User: Which surface of small ribosomal subunit protein uS8, from Campylobacter fetus subsp. fetus, does this nanobody cover?

Target: MINDLISDGLTRIRNASMRRLDTTKLLHSNVVEATLKILANKSYIESYNVVEEGNKKFINVVLKYDERGRSVINELKRVSKPGRRVYQGRDEIKRFKNGYGTIIVSTSKGVLSNDEAHKAGVGGEVLCTVW

Starting nanobody: QVQLQESGGGLVQPGGSLTLSCAASGYGNDVLMSGWFRQAPGKENEGVAAITVSTGRTTYADSVKGRFTISRDNAKDTVYLRMNSLKPEDTAIYYCASLSIDFEEIELKVYWGQGTQVTVSS

Modelled complex:
């Protein structure tokens, strides 16, 4: 059983991007899907769709590349892990993030980017960073 | 706890050059990114340049592309900003910043230097 579906999903995206694949398949969870929604909204992936096969769900992710065929994701880093949680206060990072990527945070109001979490007045657990 | 110290600021004529440096000291953190920000009188703080520690990829504000170069010496925990072709509108206090995981509080934090003044006077 995979104990960290976020880490598994980020690894699959990273590996597929290194191989320059068009798509990759992730195991579904609500948190993974919400993370992918942020990645799509920030243009780090082209799109995603949830697929059901029998009684199982997975997510098909369409990867994105620049004009030179390189992944638009420069770095995708898992921050908080089951054995070591990392948190962020709501105002801590606003000034630094301008133009430098996205921090994805699990909050009481859902999985949000750091600018969305700041706007909503919440902090939370830092799941990953992308840029 | 991390402390950042900028140096290299000063007064320079338009078209001139300066190199800023930012030395990090302290321990108990994992640095993800380093960057430079600036604040001109009466204006909001703006990002100038950033560099990732793991991949070395860089990002620049449009206003400085082609004139400024950010680099990092990982062995010295020092980040540099080489500024060429300076203009009066580059006049500002320049701050270095570090996005880090703080091991003591187990928290993602931004650390800031005290700032160094750059003045470009015609």

Reply: The site in question is a stretch of strands and loops in the target's C-terminal half, though the starting nanobody has no reliable placement there. All structures and binding outcomes here are computed, not measured. Numbering runs sequentially along each chain, without an antibody scheme.

User: The first trial is I51R, in the binder's CDR2, where I51 has no established contacts. Would it be expected to raise or lower binding?

Reply: Neither; predicted binding stays about the same. The placement remains uncertain, and the starting design stays the current lead.

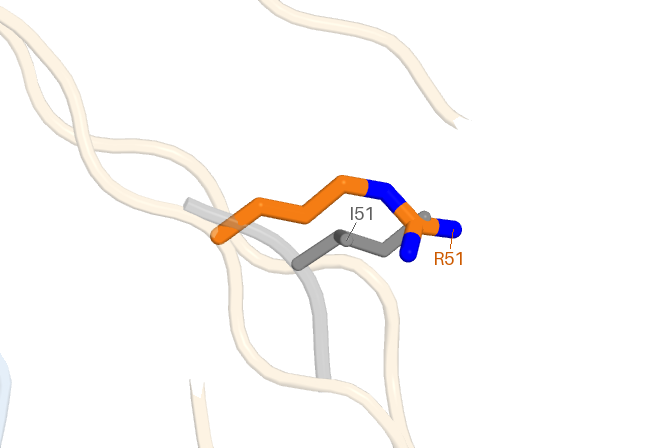
I51R, with no target residue close enough to draw; close-ups show the old side chain in gray, the new in orange and target residues in blue. These views use one predicted model apiece and draw its polar contacts as dashes; the text counts only contacts that most of the models share.

User: L99 in CDR3 also has no known partner. Is L99I predicted to gain or lose affinity?

Reply: It is predicted to lose affinity. The branch moves closer to the backbone, but no dependable contacts explain the loss.

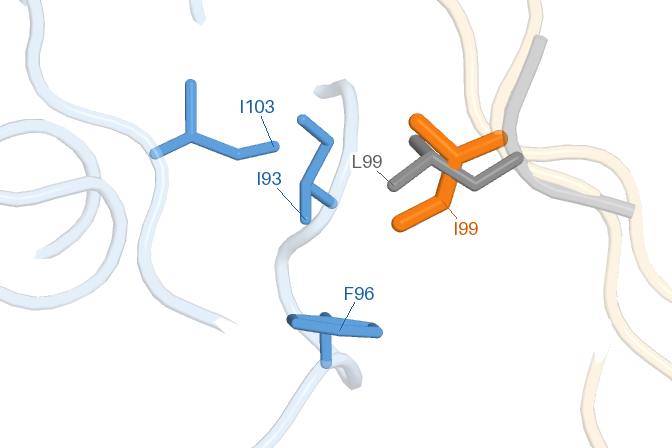
L99I with target residues I93, F96 and I103.

User: Is F103Y, at another CDR3 position without clear contacts, harmful or helpful?

Reply: It is predicted to be roughly neutral. The added hydroxyl leaves the docking unresolved.

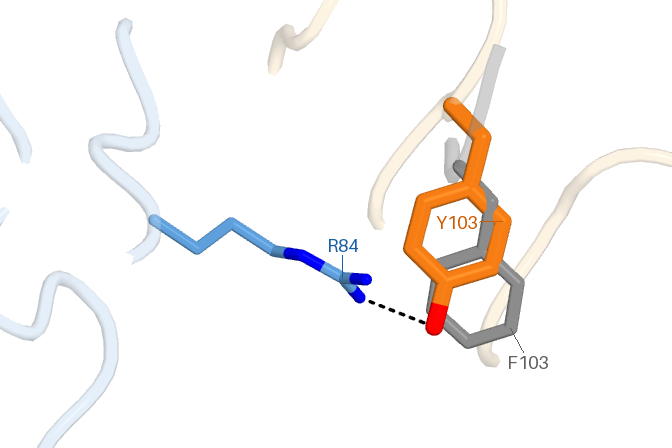
F103Y with target residue R84.

User: What would I101L be expected to do to binding? This CDR3 isoleucine has no assigned contacts either.

Reply: Lower it, most likely. Leucine is similarly hydrophobic, so shape may matter, though the structure is too uncertain to say.

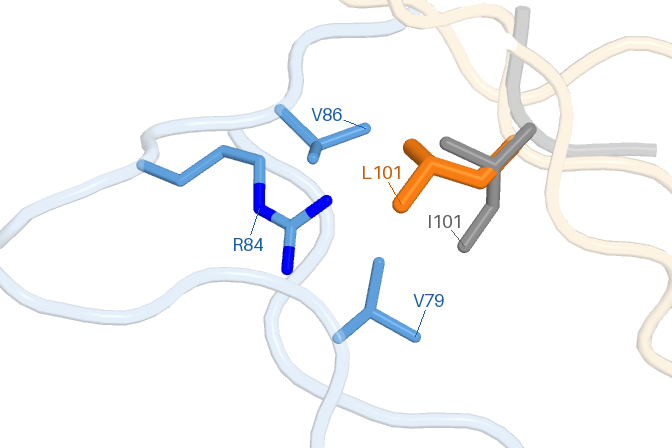
I101L with target residues V79, R84 and V86.

User: Back at L99, does L99Y gain or lose predicted affinity?

Reply: It probably loses, again without a trustworthy placement. Both replacements fare worse, hinting that leucine's shape suits this position.

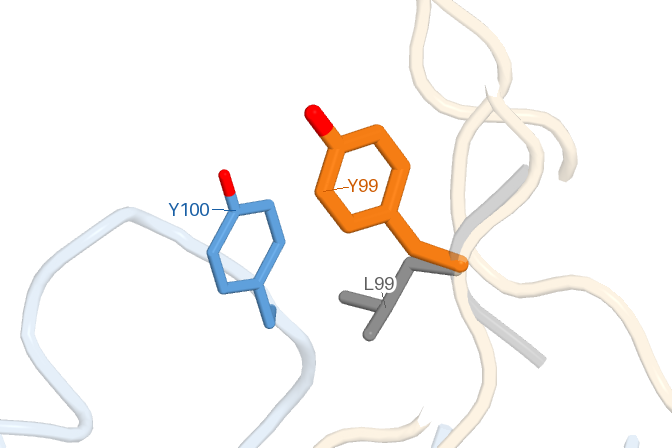
L99Y with target residue Y100, the old binder overlaid on the new pose.

User: Does M33K in CDR1 help or harm? What M33 touches is unclear.

Reply: The prediction is that it harms. A charge replaces a nonpolar side chain, but no firm contacts show why that matters.

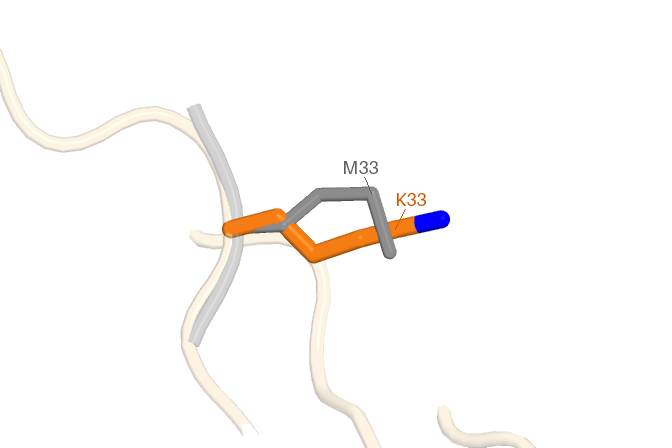
M33K, the old binder overlaid on the new pose, with no target residue close enough to draw.

User: T55 in CDR2 has no defined partner. Would T55V be expected to raise or lower binding?

Reply: Probably neither. Trading the hydroxyl for a methyl leaves the nanobody's position unsettled.

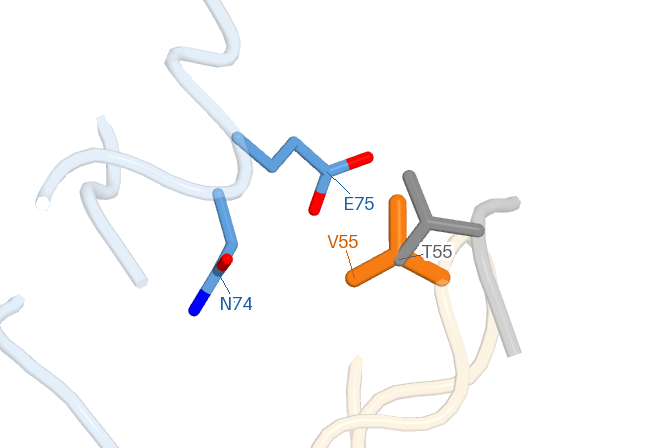
T55V with target residues N74 and E75.

User: How does computed affinity fare with I101P, at that unplaced CDR3 isoleucine?

Reply: It is likely to fall, with docking still uncertain. Proline restricts the backbone, but since leucine also fares worse, losing isoleucine's shape may be the shared cause.

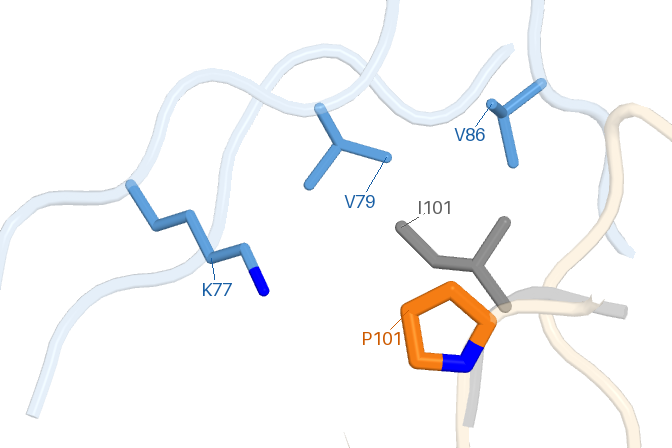
I101P with target residues K77, V79 and V86.

User: Is L108N harmful or helpful? L108, in CDR3, has no dependable contacts.

Reply: Harmful, by prediction. A polar amide may be a poor substitute for a hydrophobic side chain here, though no reliable structure confirms it.

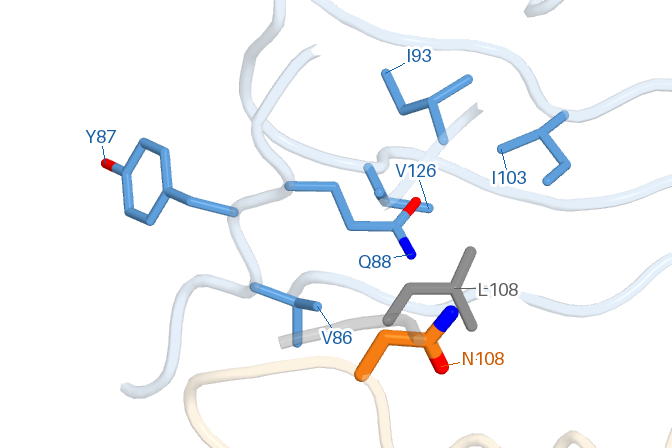
L108N with target residues V86, Y87, Q88, I93, I103 and V126.

User: V110 in CDR3 likewise has no known partner. Is V110Y predicted to raise or lower binding?

Reply: Raise it, most likely, and this becomes the current lead. The nanobody now docks credibly, with Y110 lying against target K94 and F96 and hydrogen bonding to the K94 backbone. The larger ring plausibly reaches a loop that valine cannot.

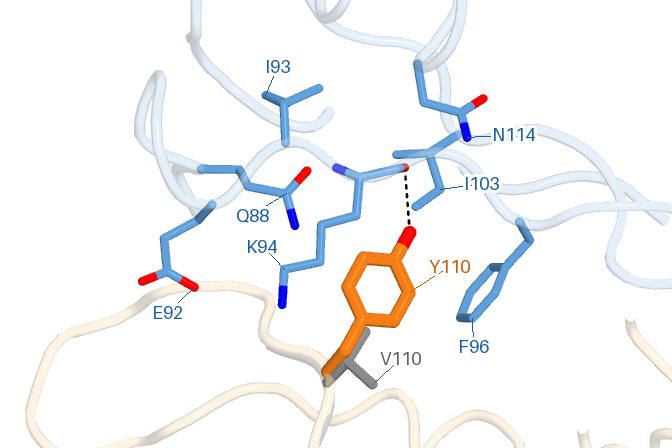
V110Y with target residues Q88, E92, I93, K94, F96, I103 and N114.

User: In the current lead, CDR1's L32 rests against target K77. Is L32K expected to gain or lose affinity?

Reply: It is predicted to lose a great deal, and the placement becomes unreliable again. Leucine can nestle against lysine's carbon chain, whereas a second lysine probably brings charge repulsion.

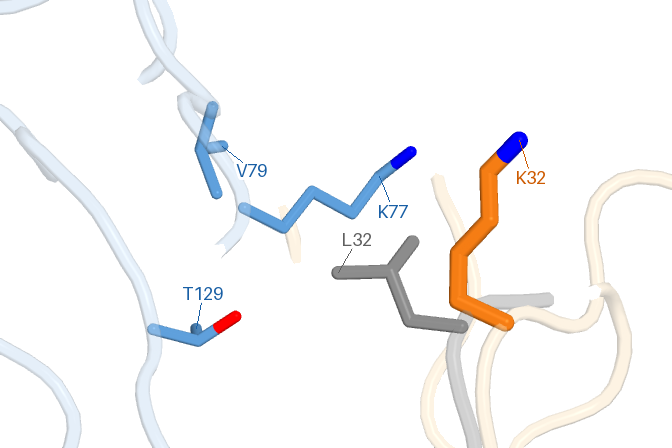
L32K with target residues K77, V79 and T129, the variant overlaid on the earlier design's pose.

User: Is D30E/I106Q harmful or helpful? D30 in CDR1 grazes target R84, while I106 in CDR3 contacts V86 and pairs backbone to backbone with Y87.

Reply: It is predicted to help greatly, and joins V110Y in the current lead. E30 forms salt bridges with target K77 and R84. Q106 keeps the Y87 pairing and trades the V86 contact for a hydrogen bond to the R85 backbone. Elsewhere, binder E46 replaces E44 as the salt-bridge partner of target K97, and binder R57 comes near target R70. Glutamate's reach and glutamine's amide could both contribute, but neither edit is tested alone.

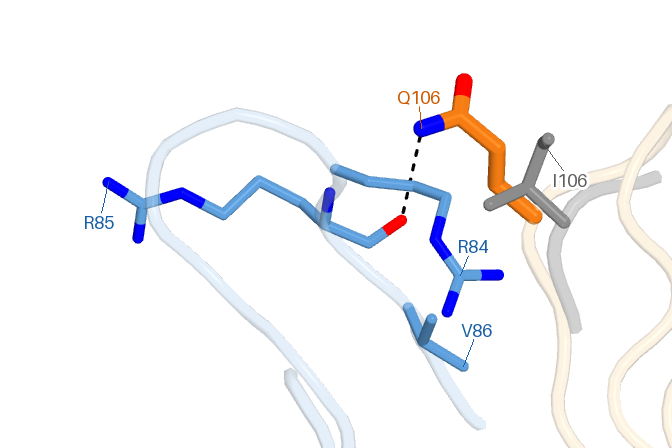
I106Q with target residues R84, R85 and V86.

User: F103 now leans on target R84. Would F103Y be expected to raise or lower binding in this setting?

Reply: Neither, most likely, so phenylalanine stays. Tyrosine keeps that contact, suggesting the ring is enough. The salt bridge to target K97 shifts from binder E46 back to E44.

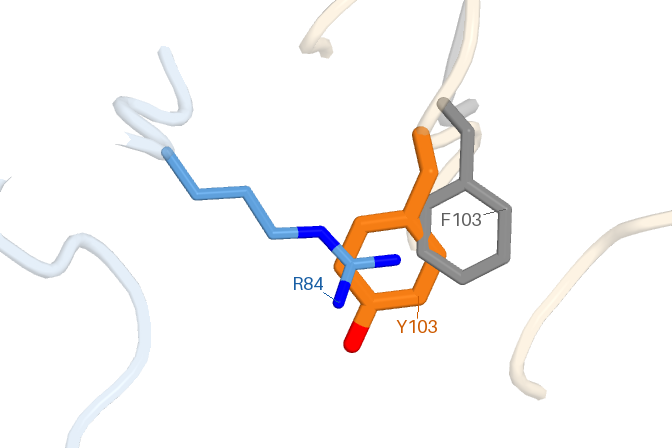
F103Y with target residue R84.

User: Does T59D/Q106M gain or lose modelled affinity? T59 in CDR2 sits against target Y100, and Q106 bonds to the R85 and Y87 backbones.

Reply: It is predicted to lose affinity and is set aside. D59 leaves Y100 and only brushes target W131. M106 keeps the Y87 pairing and contacts R84, but lacks the amide to bond with R85. Binder E46 also loses its salt bridge. Either edit could be responsible.

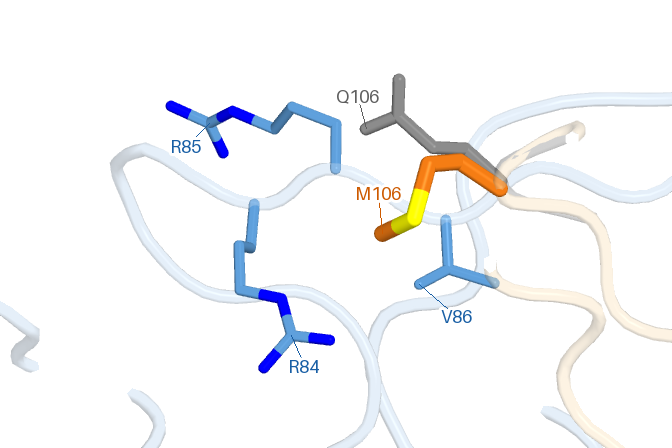
Q106M with target residues R84, R85 and V86.

User: Is R57S harmful or helpful? R57 in CDR2 contacts target N74 and lies near R70.

Reply: It is expected to help, and is carried forward. S57 hardly reaches N74, but the close approach of like charges is gone. Binder T52 and the T55 backbone now hydrogen bond to target E75. Removing a bulky positive side chain probably lets CDR2 settle.

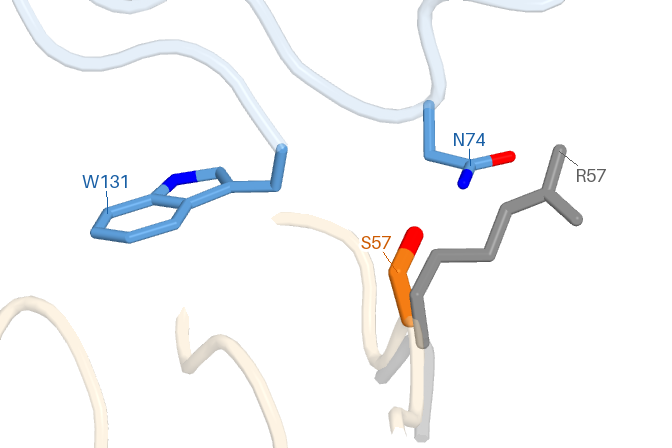
R57S with target residues N74 and W131.

User: Which design is best overall?

Reply: The one carrying D30E/R57S/I106Q/V110Y. It is predicted to bind far better than the start, with moderate confidence in its interface.

Final nanobody: QVQLQESGGGLVQPGGSLTLSCAASGYGNEVLMSGWFRQAPGKENEGVAAITVSTGSTTYADSVKGRFTISRDNAKDTVYLRMNSLKPEDTAIYYCASLSIDFEEQELKYYWGQGTQVTVSS

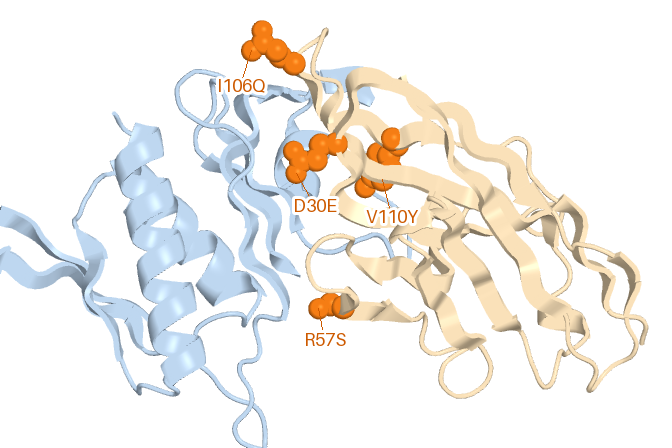
The whole final complex, with the target pale blue, the binder pale orange and side chains that differ from the start as orange spheres.

User: What does this target want from a binder?

Reply: The predictions favor a CDR3 that pairs with the target's Y87 backbone through binder positions 106 and 108. Hydrophobic side chains flank that pairing, with I101 on target V79 and V86, and L108 on target I103 and V126. Tyrosine suits position 110, against K94 and F96. Either phenylalanine or tyrosine serves at 103, beside R84.

Near target K77, they favor leucine at 32 and glutamate at 30, although that glutamate's benefit is seen only together with glutamine at 106. In CDR2, they favor a small residue at 57, with T52, S54 and T55 hydrogen bonding to target E75. Binder M33 covers W131, while framework F37 and W112 meet F96.

The predictions disfavor positive charge at 32, 33 and 57, the T59D/Q106M pair, and a polar residue like asparagine at 108. Even conservative swaps at L99 and I101 look costly, though those results come from designs whose placement is uncertain.